How does an antibody grip a surface that offers greasy side chains, an acidic group and exposed backbone all at once? Nonpolar patches need a close fit, while polar groups need partners to replace the water they lose. That is the problem posed by this site on an ABM domain-containing protein.

Here is the target: MSEPTILHATFTAQPGAGDRVAALVRDFAEVVRAEEGNIVFDATRLVDDPDRFFVYEVYCDEAAFQAHIAAPAGVPFNAALQELIVEPSSQLTFLRRL

And here is the starting antibody Fv: VH: EVQLVESGGGLVQPGGSLRLSCAASGFDFEYSSMNWVRQAPGKGLEWVSWISGKGSKIYYADSVKGRFTISRDNAKNSLSLQMNSLRDEDTAVYYCARSIVFGGPGENFVWGQGTTVTVSS VL: DIQMTQSPSSVSASVGDRVTITCRASQGISIYLAWYQQKPGKAPKFLIYAASILASGVPSRFSGSGSGTDFTLTISSLQPEDFATYYCLQVYSFPLTFGGGTKVEIK

Predicted structure:
């Protein structure tokens, strides 16, 4: 049985862009959750620094994650996100279940 | 079919100026961040500048800050690099390069053929 | 700024050889590393992104691995068209920085 792909994505809104980033990610989360292979897409922002975002993601296997990366809806989302954040792109960190 | 065509290179004296252009076709230009990358004769690749798809975010290498200006015209699908106060060390082939942003480490470059800038007395 | 150190600077190899190129970052960059191939007089060609994912159309003899600071590009069985210079690029933070390149030459 294939192992799930688990990661978090982090990014930091530029000053004044926090609520715009939140809205953008909220809308994209609905699109991602509709993907057949997505199990979790939980978008959050830090309480003590609401310009900092944390998204917990789980895909049923690596093929599902690759399909997510290749999905056309990601293009306009990531282009819009890139304009509003400090980093070049969202920052992915892959995780192992304990 | 993605195409990137650079132009505007040439011979220029130190202290002079040149404007490079890159004509883009075959993709949604406004959704792609763009780069200039250069390669001096016999040397490796050096990243020069980056501009976001809408142009709201711009970065430069320290070696060119204050002298070079990246810009884009999304109505014309064109990228530009205004190079002022040129120095001998700016001699290189200049490539424009498209990147597609995935959610994460997916910056990847599709390159044009390059245009040559020679800064020489 | 993040320095990218590539090694070796050059390697002489024969068709069919396994070739390994390494790239080391001066600080952690997670999997934010790409590999490019460049032949003389040509623009670089995109090979690998996210440290290990092959670009479309890239032969399966190419593979990438690594995370954090240490990365490897491997060509499992060198072909005549693979004689070129290879560059890594970190895309974790600005300024974006290339490694110094590794020239793979025919023996």
């Amino acid at each position: 049985m294939s192992e799930p792909t688990i990661l978090h994505a982090t990014f930091t809104a530029q000053p004044g862009a926090g609520d715009r980033v939140a809205a953008l990610v909220r809308d994209f989360a609905e699109v991602v959750r509709a993907e057949e292979g997505n199990i979790v897409f939980d978008a959050t922002r830090l309480v003590d620094d609401p310009d900092r975002f944390f998204v917990y993601e789980v895909y049923c296997d690596e093929a599902a994650f690759q399909a997510h990366i290749a999905a056309p809806a990601g293009v306009p989302f990531n282009a819009a996100l890139q304009e509003l954040i400090v980093e070049p792109s969202s920052q992915l960190t892959f995780l192992r279940r304990l | 079919e993605v195409q990137l065509v650079e132009s505007g290179g040439g011979l220029v004296q130190p202290g002079g100026s040149l404007r490079l252009s890159c004509a883009a076709s075959g993709f949604d230009f406004e959704y792609s961040s763009m780069n200039w990358v250069r390669q001096a004769p016999g040397k490796g690749l050096e990243w020069v500048s980056w501009i976001s798809g809408k142009g709201s975010k711009i970065y430069y290498a320290d070696s060119v800050k204050g002298r070079f200006t990246i810009s884009r015209d999304n109505a014309k699908n064109s990228l530009s690099l205004q190079m002022n106060s040129l120095r001998d060390e700016d001699t290189a082939v200049y490539y424009c390069a498209r990147s597609i942003v995935f959610g994460g480490p997916g910056e990847n470059f599709v390159w044009g053929q390059g245009t040559t800038v020679t800064v020489s007395s | 700024d993040i320095q990218m150190t590539q090694s070796p600077s050059s390697v002489s190899a024969s068709v069919g050889d396994r070739v390994t190129i390494t790239c080391r970052a001066s600080q952690g960059i997670s999997i934010y590393l790409a590999w490019y191939q460049q032949k003389p007089g040509k623009a670089p060609k995109f090979l690998i992104y996210a440290a290990s994912i092959l670009a479309s159309g890239v032969p399966s003899r190419f593979s990438g691995s690594g995370s954090g600071t240490d990365f490897t590009l491997t060509i499992s069985s060198l072909q005549p068209e693979d004689f070129a210079t290879y560059y890594c690029l970190q895309v974790y933070s600005f300024p974006l920085t290339f490694g110094g390149g590794t020239k793979v030459e025919i023996k």

Every structure and binding outcome here is computed, and none is measured. Numbering runs sequentially along each chain, and residues without a heavy-chain or light-chain label are the target's. We compare each design with the baseline, the best one so far.

## Design 1: heavy-chain 31

We begin with Y to V at heavy-chain position 31, where tyrosine rests against target V75, P76 and A79. The variant's predicted engagement with the target remains steady, so the baseline stays. Valine only grazes A79, but light-chain contacts appear at F65 and I69, perhaps compensating.

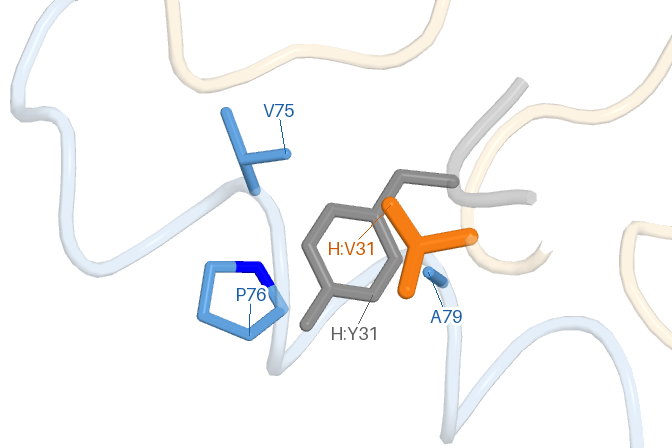
Y to V at heavy-chain position 31, with the old side chain gray, the new one orange, and target V75, P76 and A79 blue. The close-ups each come from a single predicted structure, whose polar contacts are dashed; the discussion ignores those that don't recur across predictions.

## Design 2: heavy-chain 50 and 57, light-chain 31

Next come W to P at heavy-chain position 50, K to D at heavy-chain 57, and I to A at light-chain 31. The tryptophan lies against Q82, the lysine hydrogen-bonds to the backbone of Q82, I85 and E87, and the isoleucine touches target F94.

The computed binding call is much weaker than the baseline. No reliable pose emerges, so we cannot read new contacts or single out a culprit.

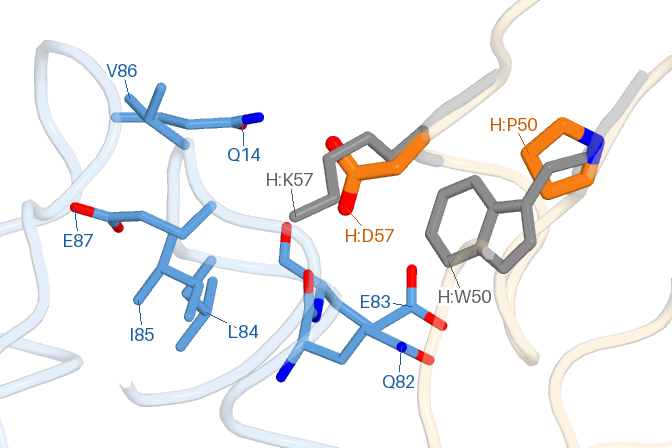
K to D at heavy-chain 57 and W to P at heavy-chain 50, laid onto the earlier pose near target Q82, E83, I85 and E87.

## Design 3: heavy-chain 50

Now take W to L at heavy-chain position 50 alone, removing the ring that meets Q82. As modeled, this appears to impair binding severely. The pose is again uncertain, but the broad ring may provide support that neither leucine nor proline can.

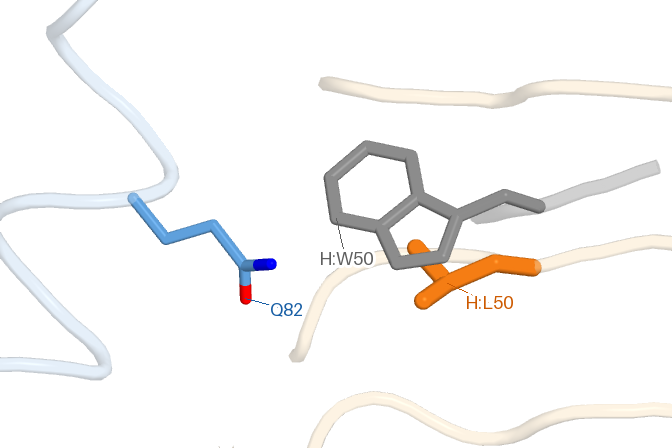
W to L at heavy-chain position 50, beside target Q82.

## Design 4: heavy-chain 56 and 104, light-chain 92

Here we have S to R at heavy-chain position 56, G to N at heavy-chain 104, and Y to N at light-chain 92. The serine hydrogen-bonds to E83, the glycine backbone bonds to S89, and the tyrosine leans on Q91.

Predicted engagement fades. Arginine keeps a backbone bond to E83 but sits near target R20, where like charges may repel. Heavy-chain N104 meets G74, and light-chain N92 only skims P88 and Q91. Any of these could contribute.

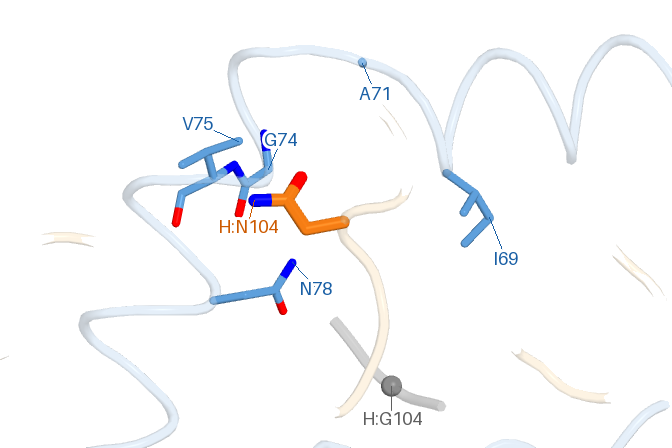
G to N at heavy-chain 104, with the old binder laid onto the new pose near target I69, G74 and N78.

## Design 5: heavy-chain 33 and 101, light-chain 31

This design combines S to A at heavy-chain position 33, V to S at heavy-chain 101, and I to F at light-chain 31. The old residues respectively graze Q82, touch S89 and touch target F94.

The computed call is essentially unchanged, and none is kept. Alanine still grazes Q82, the new serine hydrogen-bonds to it, and phenylalanine covers L92 and F94. Gains and costs may cancel.

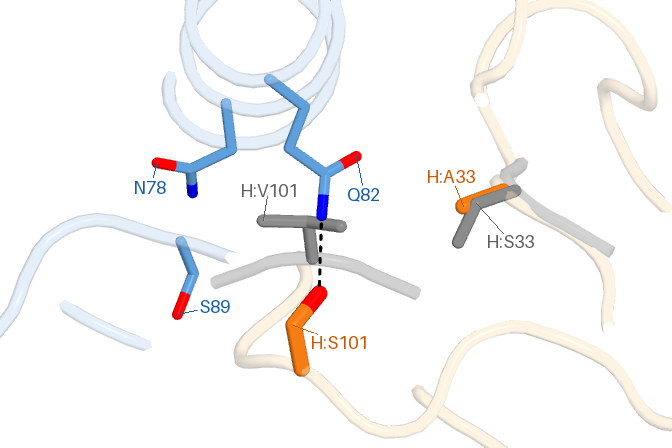
V to S at heavy-chain 101 and S to A at heavy-chain 33, near target N78, Q82 and S89.

## Design 6: light-chain 32

Consider Y to Q at light-chain position 32. The tyrosine lies against Q91 and hydrogen-bonds to the backbone from S90 through L92.

The modeled replacement appears to enhance binding, and it becomes the baseline. Glutamine keeps the bonds to S90 and L92. New hydrogen bonds join heavy-chain F102 to N78, heavy-chain G104 to I69, and light-chain S30 to T93. A slimmer polar side chain may satisfy the backbone while letting neighboring loops settle.

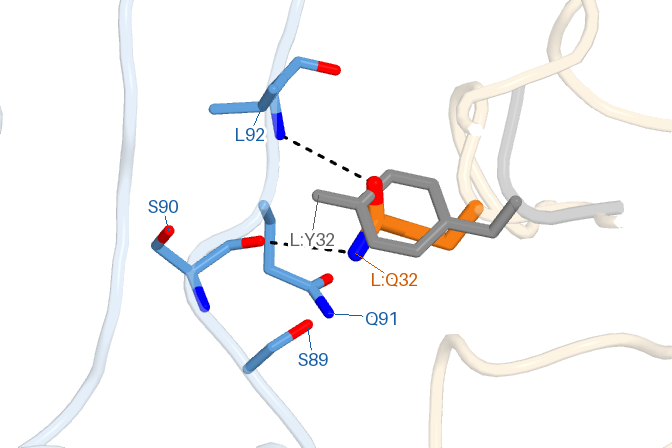
Y to Q at light-chain position 32, beside target S89 through L92.

## Design 7: heavy-chain 57

With K to R at heavy-chain position 57, we exchange the lysine that bonds to the backbone of Q82, I85 and E87. Engagement is predicted to hold steady, so lysine stays. Arginine rests against E83 without those bonds, and the recently gained bonds to N78 and I69 disappear. Retaining positive charge near acidic residues may cushion the losses.

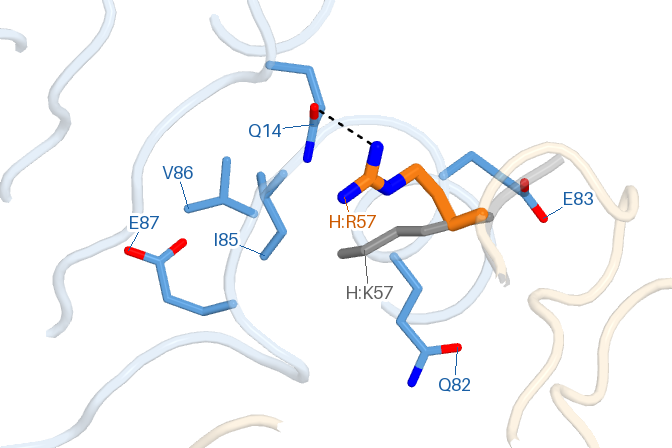
K to R at heavy-chain position 57, near target Q82, E83, I85 and E87.

## Design 8: heavy-chain 31 again

We return to the tyrosine over V75, P76 and A79, with Y to D at heavy-chain position 31. The computed binding call improves, and aspartate joins the baseline.

It hardly reaches V75 and A79. Elsewhere, heavy-chain Y59 bonds to the V86 backbone, light-chain Q32 bonds to S89, and light-chain I31 meets F65, while some other light-chain contacts go. The benefit may be indirect. Since valine brought no gain, removing bulk cannot be the whole explanation.

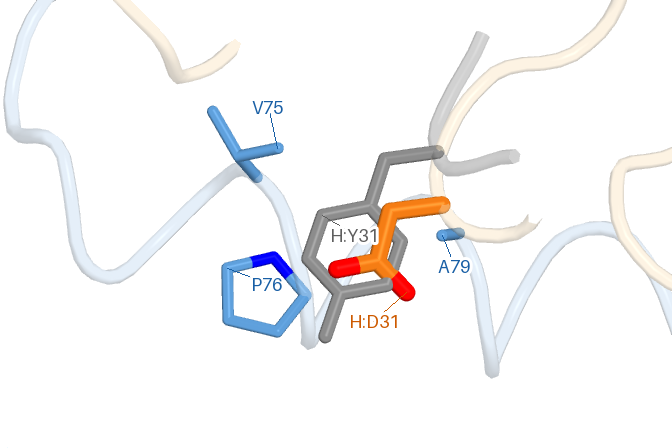
Y to D at heavy-chain position 31, near target V75, P76 and A79.

## Design 9: heavy-chain 33, 104 and 105

These heavy-chain replacements are S to I at position 33, G to L at 104, and P to A at 105. The serine grazes Q82, the glycine bonds backbone to backbone with I69, and the proline touches V75.

Modeled together, they appear to leave binding unaffected, and the baseline stands. Isoleucine fits against Q82, leucine only brushes I69, and alanine finds no lasting partner. Added light-chain contacts with P88 and L92 may offset the losses.

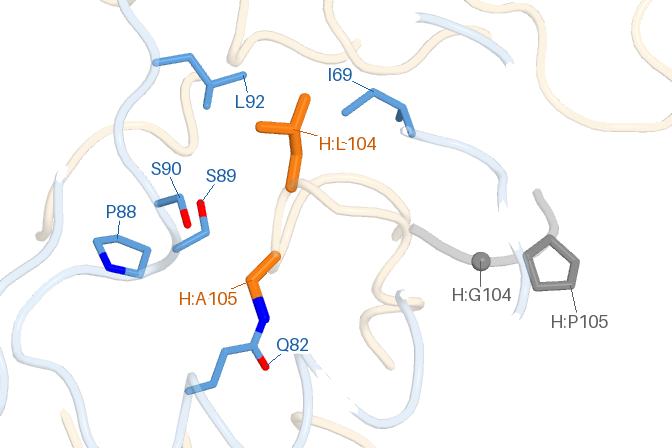
G to L at heavy-chain 104 and P to A at heavy-chain 105, with the old binder laid onto the new pose near target I69, S89 and L92.

## Design 10: heavy-chain 53

In G to A at heavy-chain position 53, the outgoing glycine bonds to E83 through its backbone. Predicted engagement remains steady, and glycine stays. Alanine makes the same bond, so its methyl seems tolerated without adding anything.

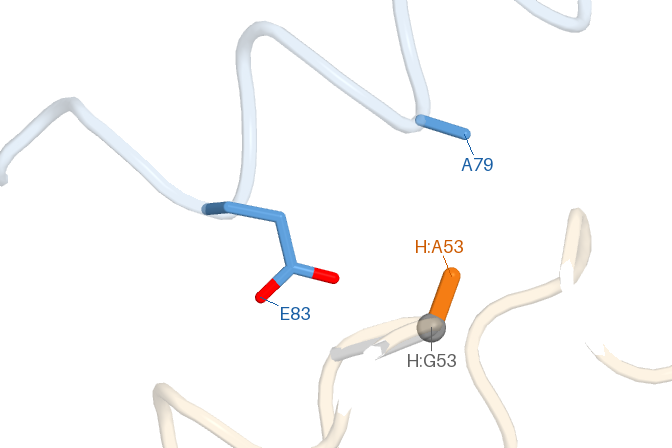
G to A at heavy-chain position 53, near target A79 and E83.

## Design 11: heavy-chain 31 and 101, light-chain 32

Now D to Y at heavy-chain position 31 and Q to Y at light-chain 32 accompany V to G at heavy-chain 101. The aspartate and valine make only glancing contacts, while the glutamine bonds to S89 and S90.

The computed call is far weaker. Both tyrosines recover much of their earlier contact, glycine has no steady partner, and light-chain I31 loses F65 and L92. Undoing two favorable replacements probably matters, though glycine's share is unknown.

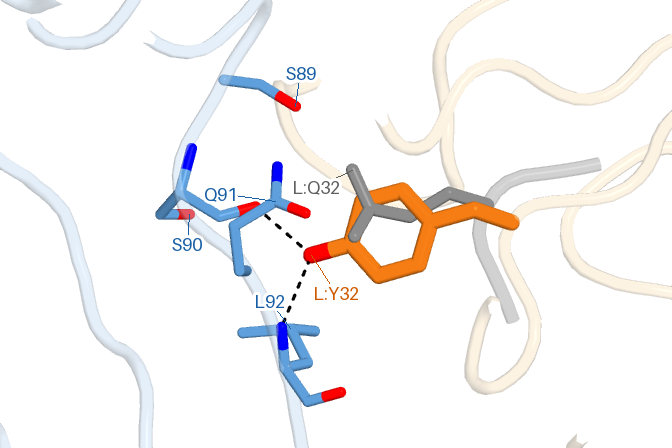
Q to Y at light-chain position 32, beside target S89 through L92.

## Design 12: light-chain 30

Next is S to F at light-chain position 30, where serine hydrogen-bonds to the L92 backbone. In the model, this appears to impair binding. Phenylalanine only skims L92 and T93, and contacts with F65, Q82 and Q91 go elsewhere. The ring cannot replace a hydroxyl's hydrogen bond, which plausibly explains the decline.

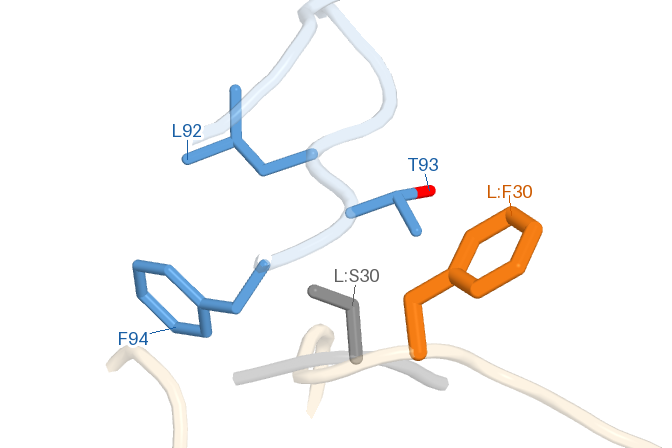
S to F at light-chain position 30, beside target L92, T93 and F94.

## Design 13: light-chain 31

Here I to F at light-chain position 31 comes alone, replacing a side chain nestled against target F65, L92 and F94. Engagement is expected to fade.

The ring meets T93 and F94 instead, and light-chain I53 loses Q66 and I69. Isoleucine's shape seems to suit this patch better. Design 5 carried this replacement without a net cost, but with companions and a different baseline.

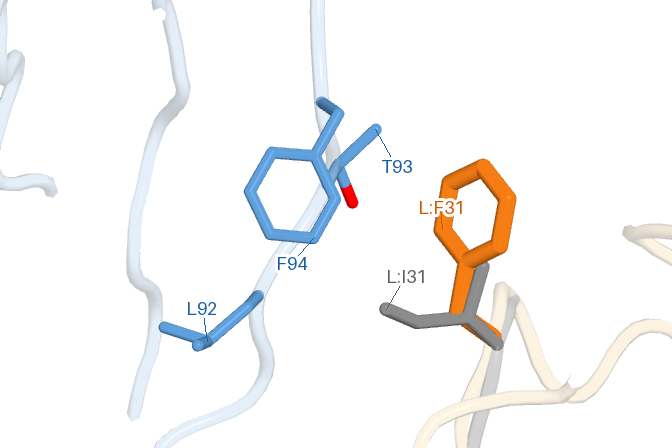
I to F at light-chain 31, with the old binder laid onto the new pose near target L92, T93 and F94.

## Design 14: heavy-chain 52

Take S to N at heavy-chain position 52, another hydrogen-bond partner of E83. The computed binding call is much weaker.

Asparagine still bonds to E83, but heavy-chain S56 loses its bonds to that glutamate, and heavy-chain Y59 loses its bond to V86. The larger side chain probably disturbs a closely fitted network.

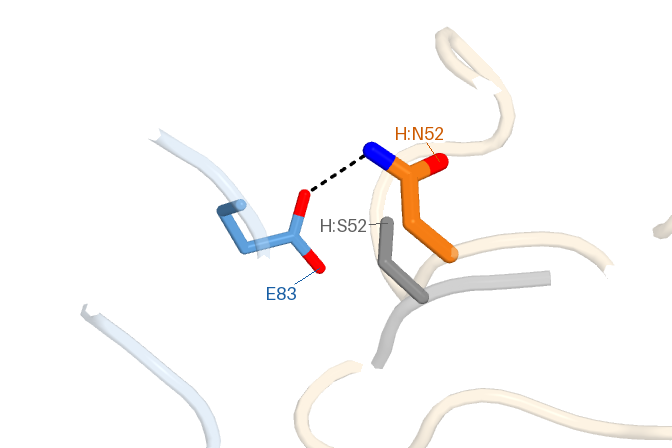
S to N at heavy-chain position 52, beside target E83.

## Design 15: heavy-chain 102, light-chain 32 and 94

We combine F to W at heavy-chain position 102, Q to L at light-chain 32, and F to T at light-chain 94. The first touches I69 and L92, the second bonds to S89 and S90, and the third covers P88.

The modeled combination appears to impair binding greatly. All three newcomers make only faint contact. Lost packing and lost hydrogen bonds are both plausible causes, and we cannot separate them.

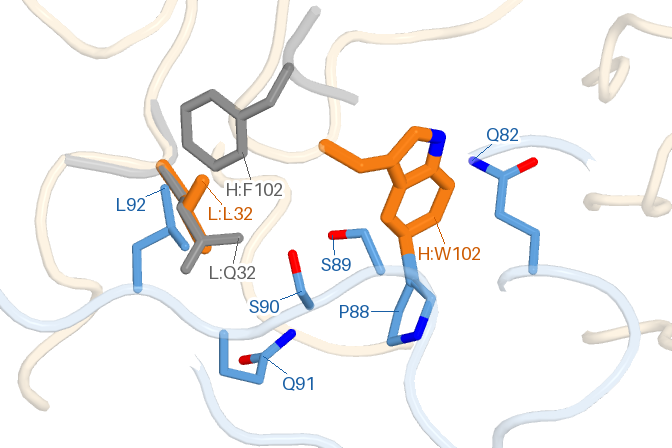
F to W at heavy-chain 102 and Q to L at light-chain 32, with the old binder laid onto the new pose near target S89 through L92.

## Design 16: heavy-chain 57 and 101, light-chain 94

This time we have K to R at heavy-chain position 57, V to I at heavy-chain 101, and F to W at light-chain 94. The lysine bonds to the backbone of Q82, I85 and E87, the valine brushes N78, Q82, P88 and S89, and the phenylalanine covers P88.

Predicted engagement intensifies greatly, and all three enter the baseline. Arginine lies against Q14 and E83 and bonds to the backbone of I85 and V86. Isoleucine, tryptophan and light-chain L96 gather around P88, and tryptophan also bonds to the V86 backbone. Enclosing the proline while pairing nearby backbone may explain the gain. Arginine alone was neutral earlier, and the credit belongs to the combination.

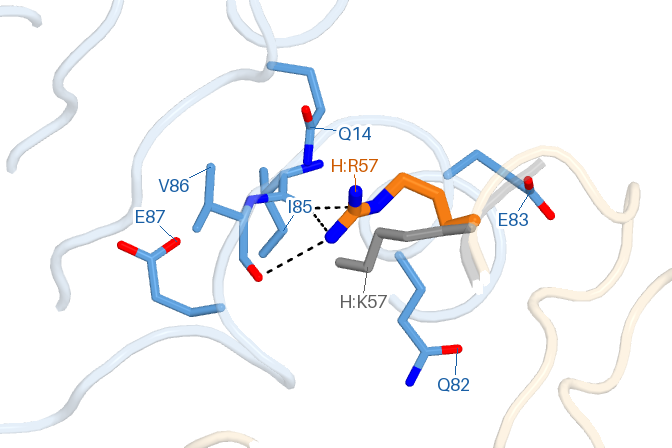
K to R at heavy-chain position 57, near target Q14, E83, I85 and V86.

## Design 17: light-chain 31 again

With I to M at light-chain position 31, we revisit the contact with target F65, L92 and F94. The computed call is weaker than the baseline. Methionine retains only F94, suggesting that a flexible, unbranched chain fills this patch less well.

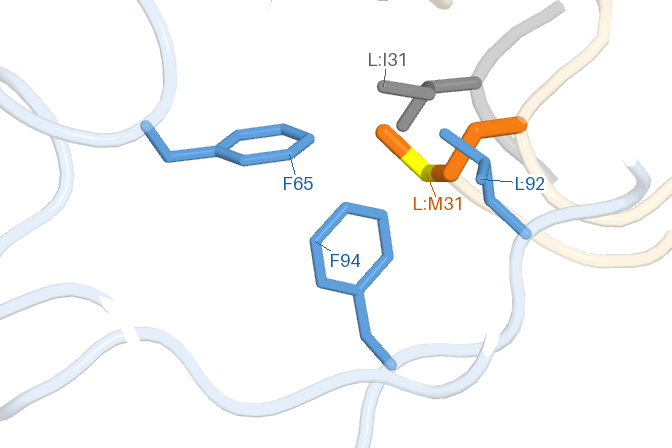
I to M at light-chain position 31, near target F65, L92 and F94.

## What this target wants

The best overall is design 16, with a confidently modeled interface and far better predicted binding than the start. It carries heavy-chain D31, R57 and I101, with light-chain Q32 and W94.

Here is its sequence: VH: EVQLVESGGGLVQPGGSLRLSCAASGFDFEDSSMNWVRQAPGKGLEWVSWISGKGSRIYYADSVKGRFTISRDNAKNSLSLQMNSLRDEDTAVYYCARSIIFGGPGENFVWGQGTTVTVSS VL: DIQMTQSPSSVSASVGDRVTITCRASQGISIQLAWYQQKPGKAPKFLIYAASILASGVPSRFSGSGSGTDFTLTISSLQPEDFATYYCLQVYSWPLTFGGGTKVEIK

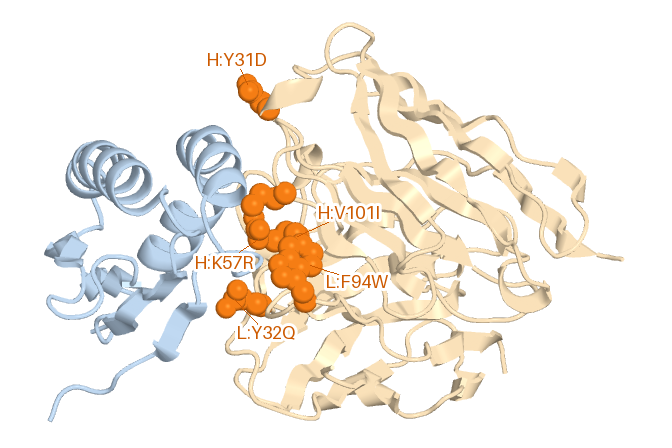
The whole final complex, with the target pale blue, the binder pale orange, and side chains that differ from the start as orange spheres.

Around target E83, the predictions favor a compact hydrogen-bonding loop from heavy-chain S52 to S56, with heavy-chain W50 against Q82 and a positive side chain at heavy-chain 57. Around P88 and the adjacent backbone, they favor heavy-chain R57 and I101 together with light-chain W94.

Along S89 to L92, they favor modest polar side chains, light-chain S30 and Q32. The nonpolar surface takes branched light-chain I31 against F65, L92 and F94, with heavy-chain F102 against I69 and L92. At heavy-chain 31, aspartate is preferred despite making little contact.

The predictions argue against shrinking heavy-chain W50, enlarging heavy-chain S52, placing aromatic rings at light-chain 30 or 32, or trading light-chain I31 for phenylalanine or methionine.